Researcher: The nanobody covers a mostly beta-strand surface, with adjoining loops, on the Thermoplasmata UPF0235 protein DRN01_01030.

The target sequence is MTNVDDSIGESMEGVTLKIHVSTNSKKNLFPAGYDEWRKSIEIHVTQPPQDNKANKEIIQIISNFFNTKTENVKIISGKSSREKRIMVLSMSKKEVIDKLRGAFDELQ

The starting nanobody is QVQLQESGGGLVQAGGSLRLSCVASGRSVSALLTVWFRQAPGKERKFVAAIDNKETTYAESVKGRFTISRDNAKNTVHLQMNSLKPEDTAVYYCHSLDYETEKWYWGKGTQVTVSS

Structure prediction before any mutation:
Amino acid sequence: MTNVDDSIGESMEGVTLKIHVSTNSKKNLFPAGYDEWRKSIEIHVTQPPQDNKANKEIIQIISNFFNTKTENVKIISGKSSREKRIMVLSMSKKEVIDKLRGAFDELQ
Amino acid sequence: QVQLQESGGGLVQAGGSLRLSCVASGRSVSALLTVWFRQAPGKERKFVAAIDNKETTYAESVKGRFTISRDNAKNTVHLQMNSLKPEDTAVYYCHSLDYETEKWYWGKGTQVTVSS
């Protein structure tokens, strides 16, 4: 499988994810794959790269995937970049990895 | 290796202002992603604000009242807190991610008490 662990950091408050964003996609998809070179989880969004729209969509997609409130999902780095760090509060690293690996298995 | 120390907390009346400082040593604040969290008694820590270079992010509850900024010359991140409310009462912590090592560091916190 992928080395998704390399995209996930632990903080005292939850986990951080490194993500790479593809805008103007045909449909929303998260996780959409794993970039081994960037050590980042791929996300596809339908919105154009304008920060407000794509960023709001990213937060919604990720919060839905983890079954958590949108207030628990924050873009803490890279708001104007396709390379972002997302903080997901109140989740353990194990919970996050387990859900991501399950979703990656469905992509194969 | 990175050390963080918060200061600037205290007692203030509702509607007042405080300015918190998070002084870093061992690494330039320009190489850190710095996040302020707060924790009220008996509650979970909550995100307040983050700064990464010139990019800032705020919790909805503090937008328009709080401003996070960075002073590279003093190696310090500030949190300017205006129009304070009793709900802002908490211990405020700065946490920083060192991009080079990808390790998180944190301070011991500073108490902010807003009286009604």

Modeller: All structures and outcomes here are computed, not measured. Numbering is sequential along each chain, with no antibody scheme. Each step changes the binder's parent sequence, the best so far.

Researcher: Give a verdict on T to I at position 57 with Y to W at 58, both in CDR2: tighter, looser or the same?

Modeller: About the same, by prediction, so the parent stays. I57 trades a hydrogen bond to the target's I75 backbone for packing against I75, I76, S77 and K79, while W58 finds no steady contact. The binder's D52 and Y99 lose their hydrogen bonds to S77, perhaps offsetting the added packing.

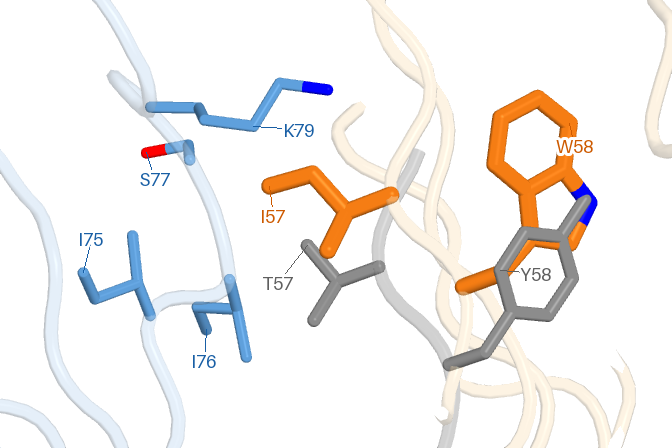
T to I at 57 and Y to W at 58 by target I75, I76, S77 and K79, with old side chains gray, new ones orange and target residues blue. These views use one predicted model apiece and draw its polar contacts as dashes; a bond that most other predictions lack is treated as absent in the text.

Researcher: How would T to P at 56 in CDR2, with W to F at 104 in CDR3, alter the interaction?

Modeller: It is predicted to weaken greatly, leaving no reliable pose. T56 made a backbone hydrogen bond to the target's K79, and W104 lay against S11, T16 and M87. Proline lacks a backbone NH and restricts the loop, a plausible cause, though neither change is isolated.

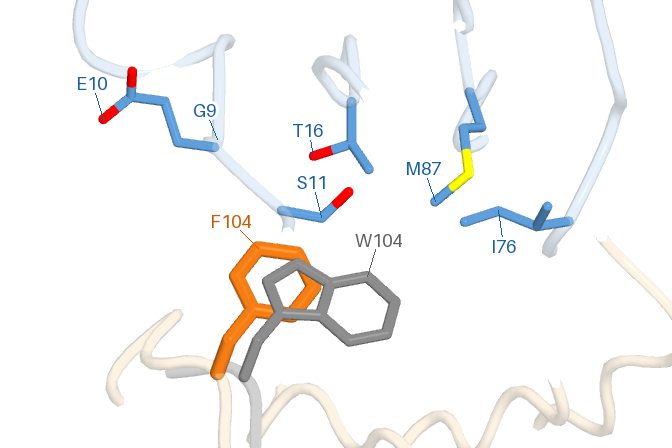
W to F at 104, with target G9, E10, S11, T16, I76 and M87.

Researcher: Judge H to S at 95 in CDR3: does binding drop?

Modeller: No, predicted binding holds steady, and the parent remains. Histidine rested on the target's M12 and E13, whereas serine only grazes M12. The binder's R45 and Y93 now reach M12, and W104 reaches E10, which may compensate.

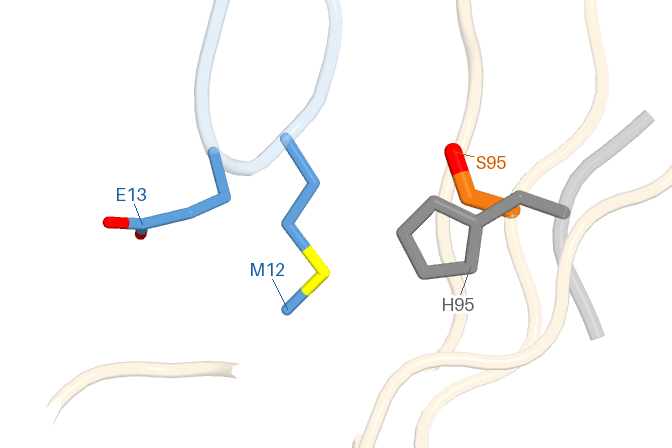
H to S at 95, with target M12 and E13.

Researcher: Could A to E at 59 in CDR2, with Y to D at 99 in CDR3, cost some grip?

Modeller: No, the modelled grip stays much as before, so neither is adopted. Either residue at 59 just brushes the target's K74. Y99 hydrogen-bonded to S77 and leaned on R85; aspartate hardly reaches R85, and the binder's E102 loses its salt bridge to K18. The contacts don't explain why this is tolerated.

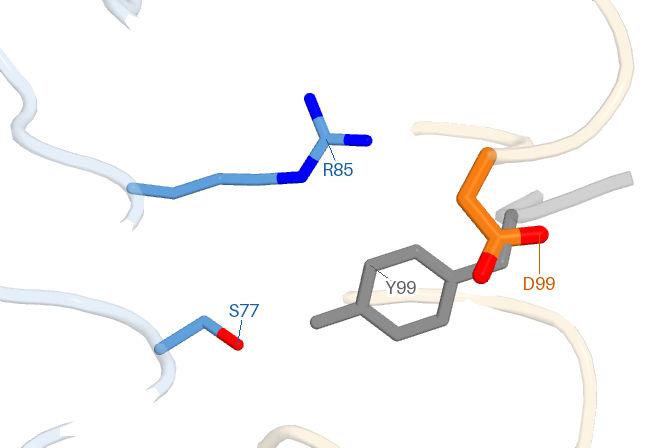
Y to D at 99, with target S77 and R85.

Researcher: Does T to F at 57, with H to L at 95, weaken binding?

Modeller: Yes, it is predicted to, and the pose becomes uncertain. Greasy side chains replace the threonine bonded to the target's I75 and the histidine beside M12 and E13. Either could be responsible.

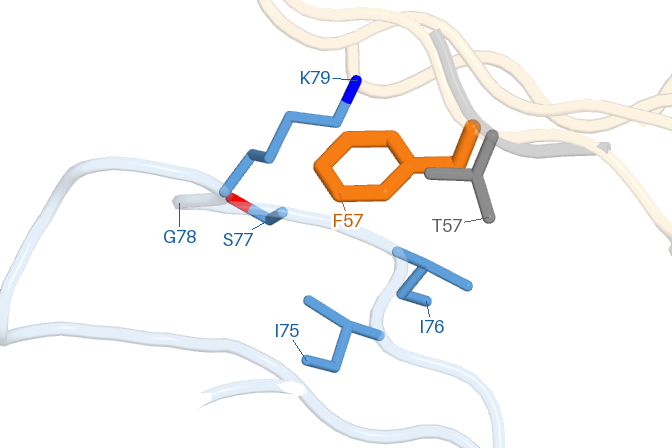
T to F at 57, with target I75 through K79.

Researcher: Your verdict on H to F at 95 alone?

Modeller: Looser, in the prediction. Phenylalanine keeps contact with the target's E13 but leaves M12, and the binder's framework E44 loses its hydrogen bond to S90. A nonpolar ring seems a poor neighbour for E13's charge.

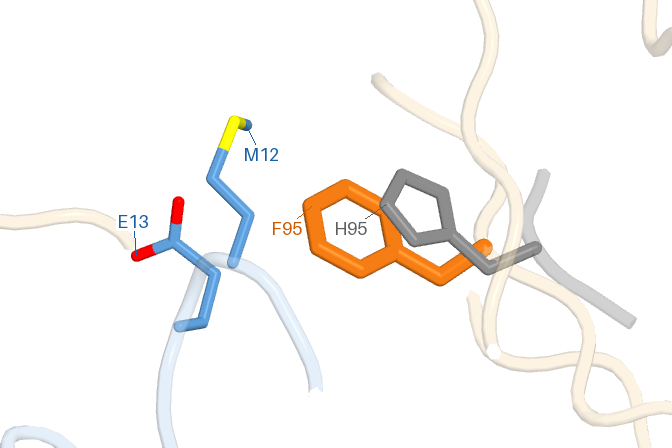
H to F at 95, with target M12 and E13.

Researcher: What would L to A at 33 in CDR1, with T to V at 56, do?

Modeller: It would weaken modelled binding sharply, with no dependable pose. Alanine removes most of the side chain covering the target's I76, and valine removes a hydroxyl where the binder's backbone meets K79. Their shares of the loss are unknown.

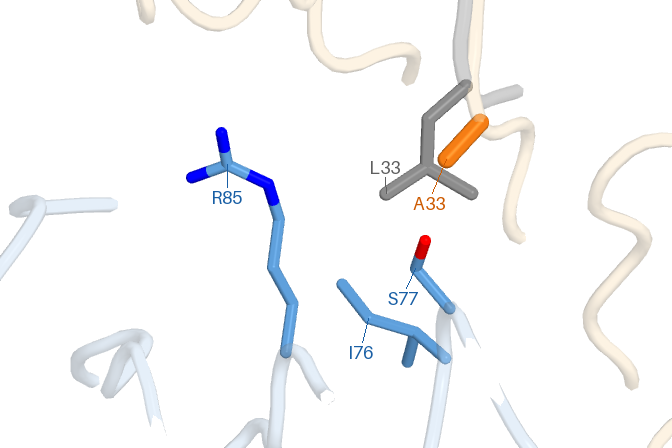
L to A at 33, with target I76, S77 and R85.

Researcher: Judge L to I at 33: does binding fall?

Modeller: No, predicted binding climbs, and this becomes the parent sequence. Isoleucine keeps the contact with the target's I76 and adds S77. It is the same size as leucine but branches nearer the backbone, which probably fits this strand better.

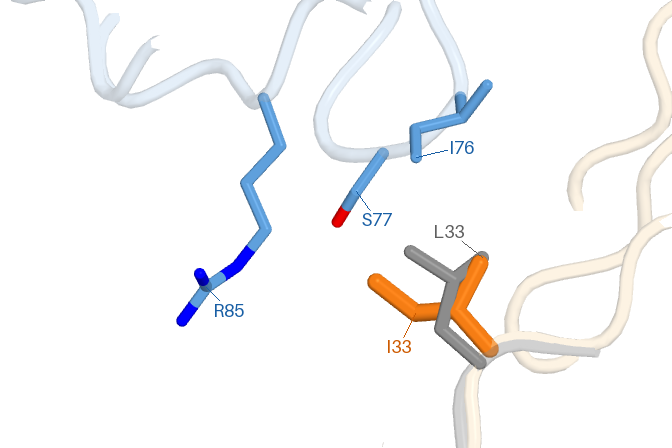
L to I at 33, with target I76, S77 and R85.

Researcher: Could L to V at 97 in CDR3 cost the binder grip?

Modeller: Yes, the computed grip loosens. In this parent, leucine only skims the target's R85, and valine has no lasting contact. Yet the binder's Y99 loses its bond to S77 and E102 its salt bridge to K18, suggesting that leucine helps position CDR3.

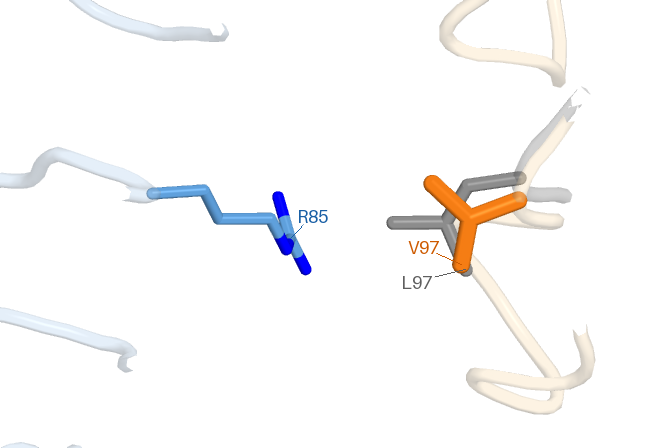
L to V at 97, with target R85.

Researcher: Does L to S at 97, with E to Y at 102 in CDR3, weaken binding?

Modeller: Yes, greatly, by prediction, and no trustworthy pose emerges. Tyrosine cannot replace E102's salt bridges to the target's K18 and R85, and serine removes leucine's bulk near R85. Both may contribute.

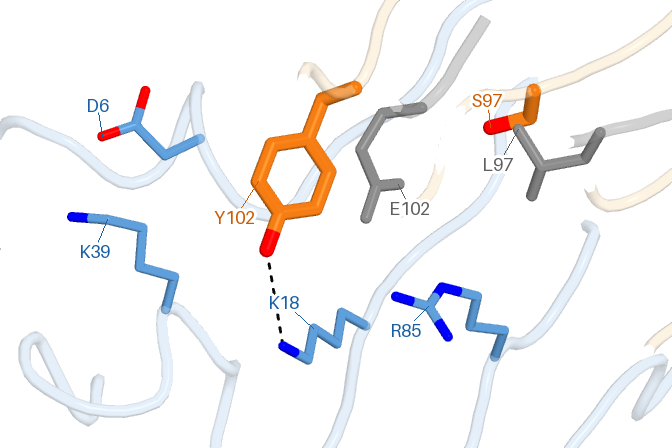
E to Y at 102 and L to S at 97, with target D6, K18, K39 and R85.

Researcher: Tighter, looser or the same for D to G at 52 with Y to F at 58, both in CDR2?

Modeller: Predicted to be looser. D52 touched and hydrogen-bonded to the target's S77, while glycine merely brushes I76. Both rings at 58 stay marginal to K74, so losing aspartate is the likelier cause.

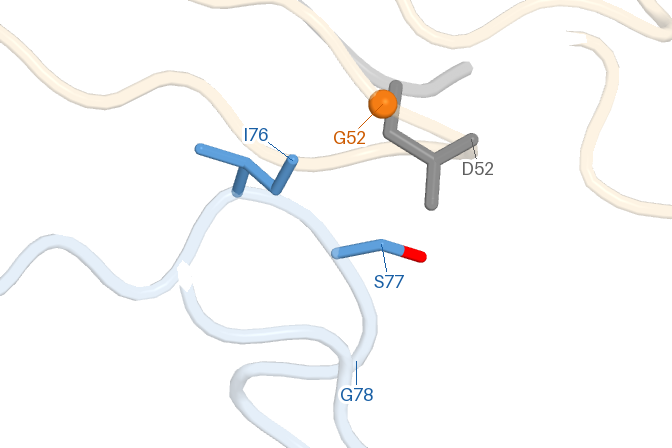
D to G at 52, with target I76, S77 and G78.

Researcher: How would E to V at 55 in CDR2 affect things?

Modeller: It would weaken predicted binding severely. Glutamate hydrogen-bonded to the target's S80 and the backbone of G78 and K79. Valine only rests against K79. This loop appears to need a side chain that accepts hydrogen bonds.

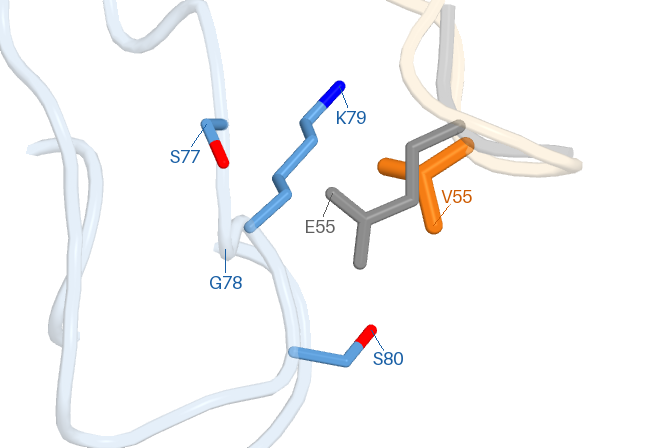
E to V at 55, with target S77 through S80.

Researcher: Judge I to F at 33 with Y to K at 99: does binding drop?

Modeller: Yes, the model has it dropping steeply. F33 retains the target's I76 but loses S77, and K99 gives up the S77 bond and scarcely meets R85. The binder's A50 and W104 also leave I76, and E55 stops packing against K79. The larger ring may push the surfaces apart.

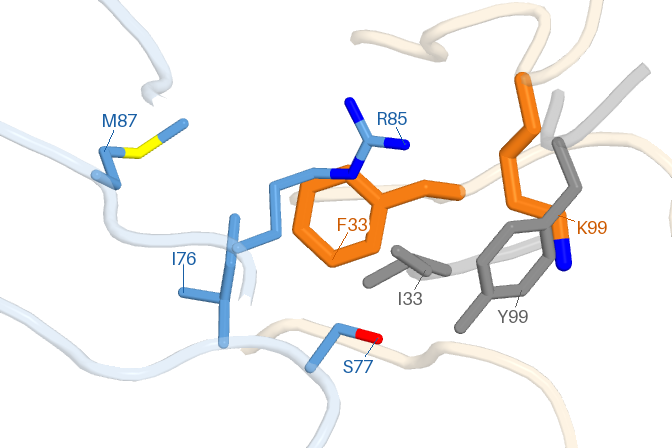
I to F at 33 and Y to K at 99, with target I76, S77, R85 and M87.

Researcher: Could E to D at 55, with Y to K at 99, cost grip?

Modeller: No, the predicted grip tightens, and both enter the parent sequence. The shorter aspartate loses the target's S80 but preserves the bonds to the G78 and K79 backbone. K99 swaps tyrosine's contacts for a backbone hydrogen bond to R85. Neither earns sole credit, but lysine's presence here points to F33 as the previous step's problem.

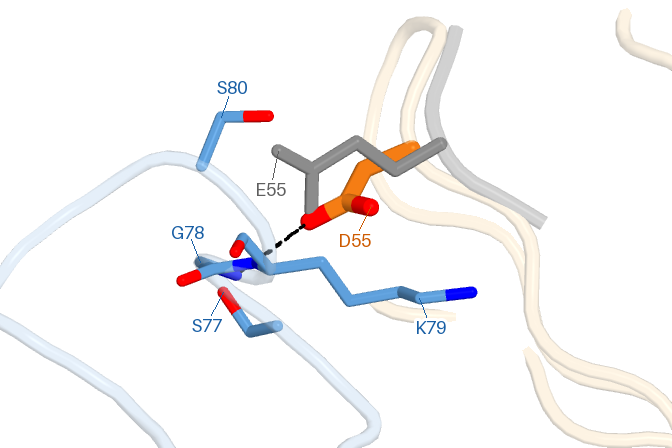
E to D at 55, with target S77 through S80.

Researcher: Does H to K at 95, with W to F at 104, weaken binding?

Modeller: No, it strengthens modelled binding, and both are kept. K95 leaves the target's M12 but forms a salt bridge with E13. F104 leaves I76 and M87 to lie along G9, E10, S11 and T16. Elsewhere, the binder's I33 gains R85, T57 bonds to K79 and L97 meets T16, while W106 loses M12. The charge pairing plausibly helps, though the two changes can't be separated.

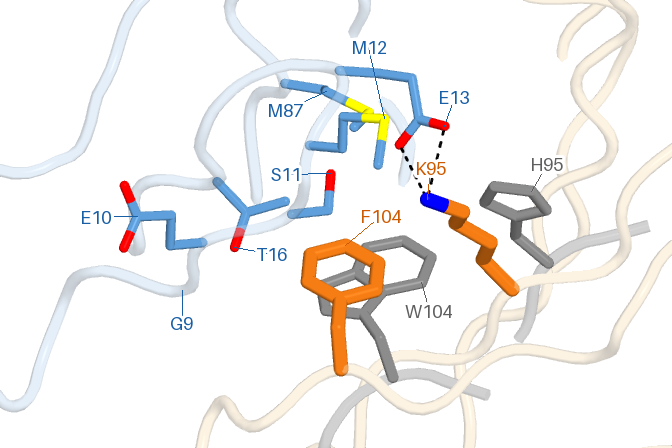
W to F at 104 and H to K at 95, with target G9 through E13, T16 and M87.

Researcher: And the verdict on I to R at 33 with E to L at 102?

Modeller: Far looser, by prediction, with no credible pose. Isoleucine sat against the target's I76, S77 and R85, and glutamate touched K18 and paired with R85. Adding a positive charge while removing a negative one probably suits this basic patch badly.

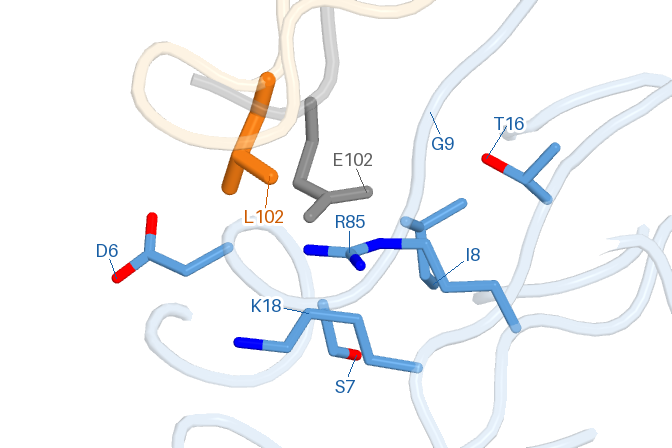
E to L at 102, overlaid on the parent's pose, with target D6 through G9, T16, K18 and R85.

Researcher: Which design is best overall, and what does this target want?

Modeller: The best carries I33, D55, K95, K99 and F104. It is predicted to bind far better than the start, with a confidently modelled interface.

Its sequence is QVQLQESGGGLVQAGGSLRLSCVASGRSVSALITVWFRQAPGKERKFVAAIDNKDTTYAESVKGRFTISRDNAKNTVHLQMNSLKPEDTAVYYCKSLDKETEKFYWGKGTQVTVSS

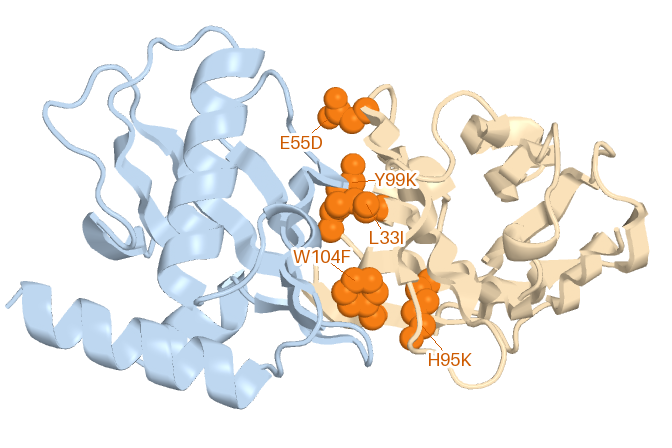
The final complex, target pale blue and binder pale orange, with side chains that differ from the start as orange spheres.

Modeller: The predictions favor isoleucine at binder position 33 over the target's I76 and S77. In CDR2, they favor hydrogen bonding: D52 to S77, an acid at 55 to the G78 and K79 backbone, and T56 and T57 along the same stretch. In CDR3, they favor K95 opposite E13, E102 opposite R85, leucine at 97, K99 beside R85 and F104 along G9 to S11, though several of these are supported only in combination. The binder's framework contributes too, with F37 on M87 and L89, R45 paired with E13, and F47 on K74.

They argue against valine at 55 or 97 and phenylalanine at 95. Less certainly, since these changes come in pairs, they discourage tiny, aromatic or positive residues at 33, glycine at 52, proline or valine at 56, and removing the acid at 102.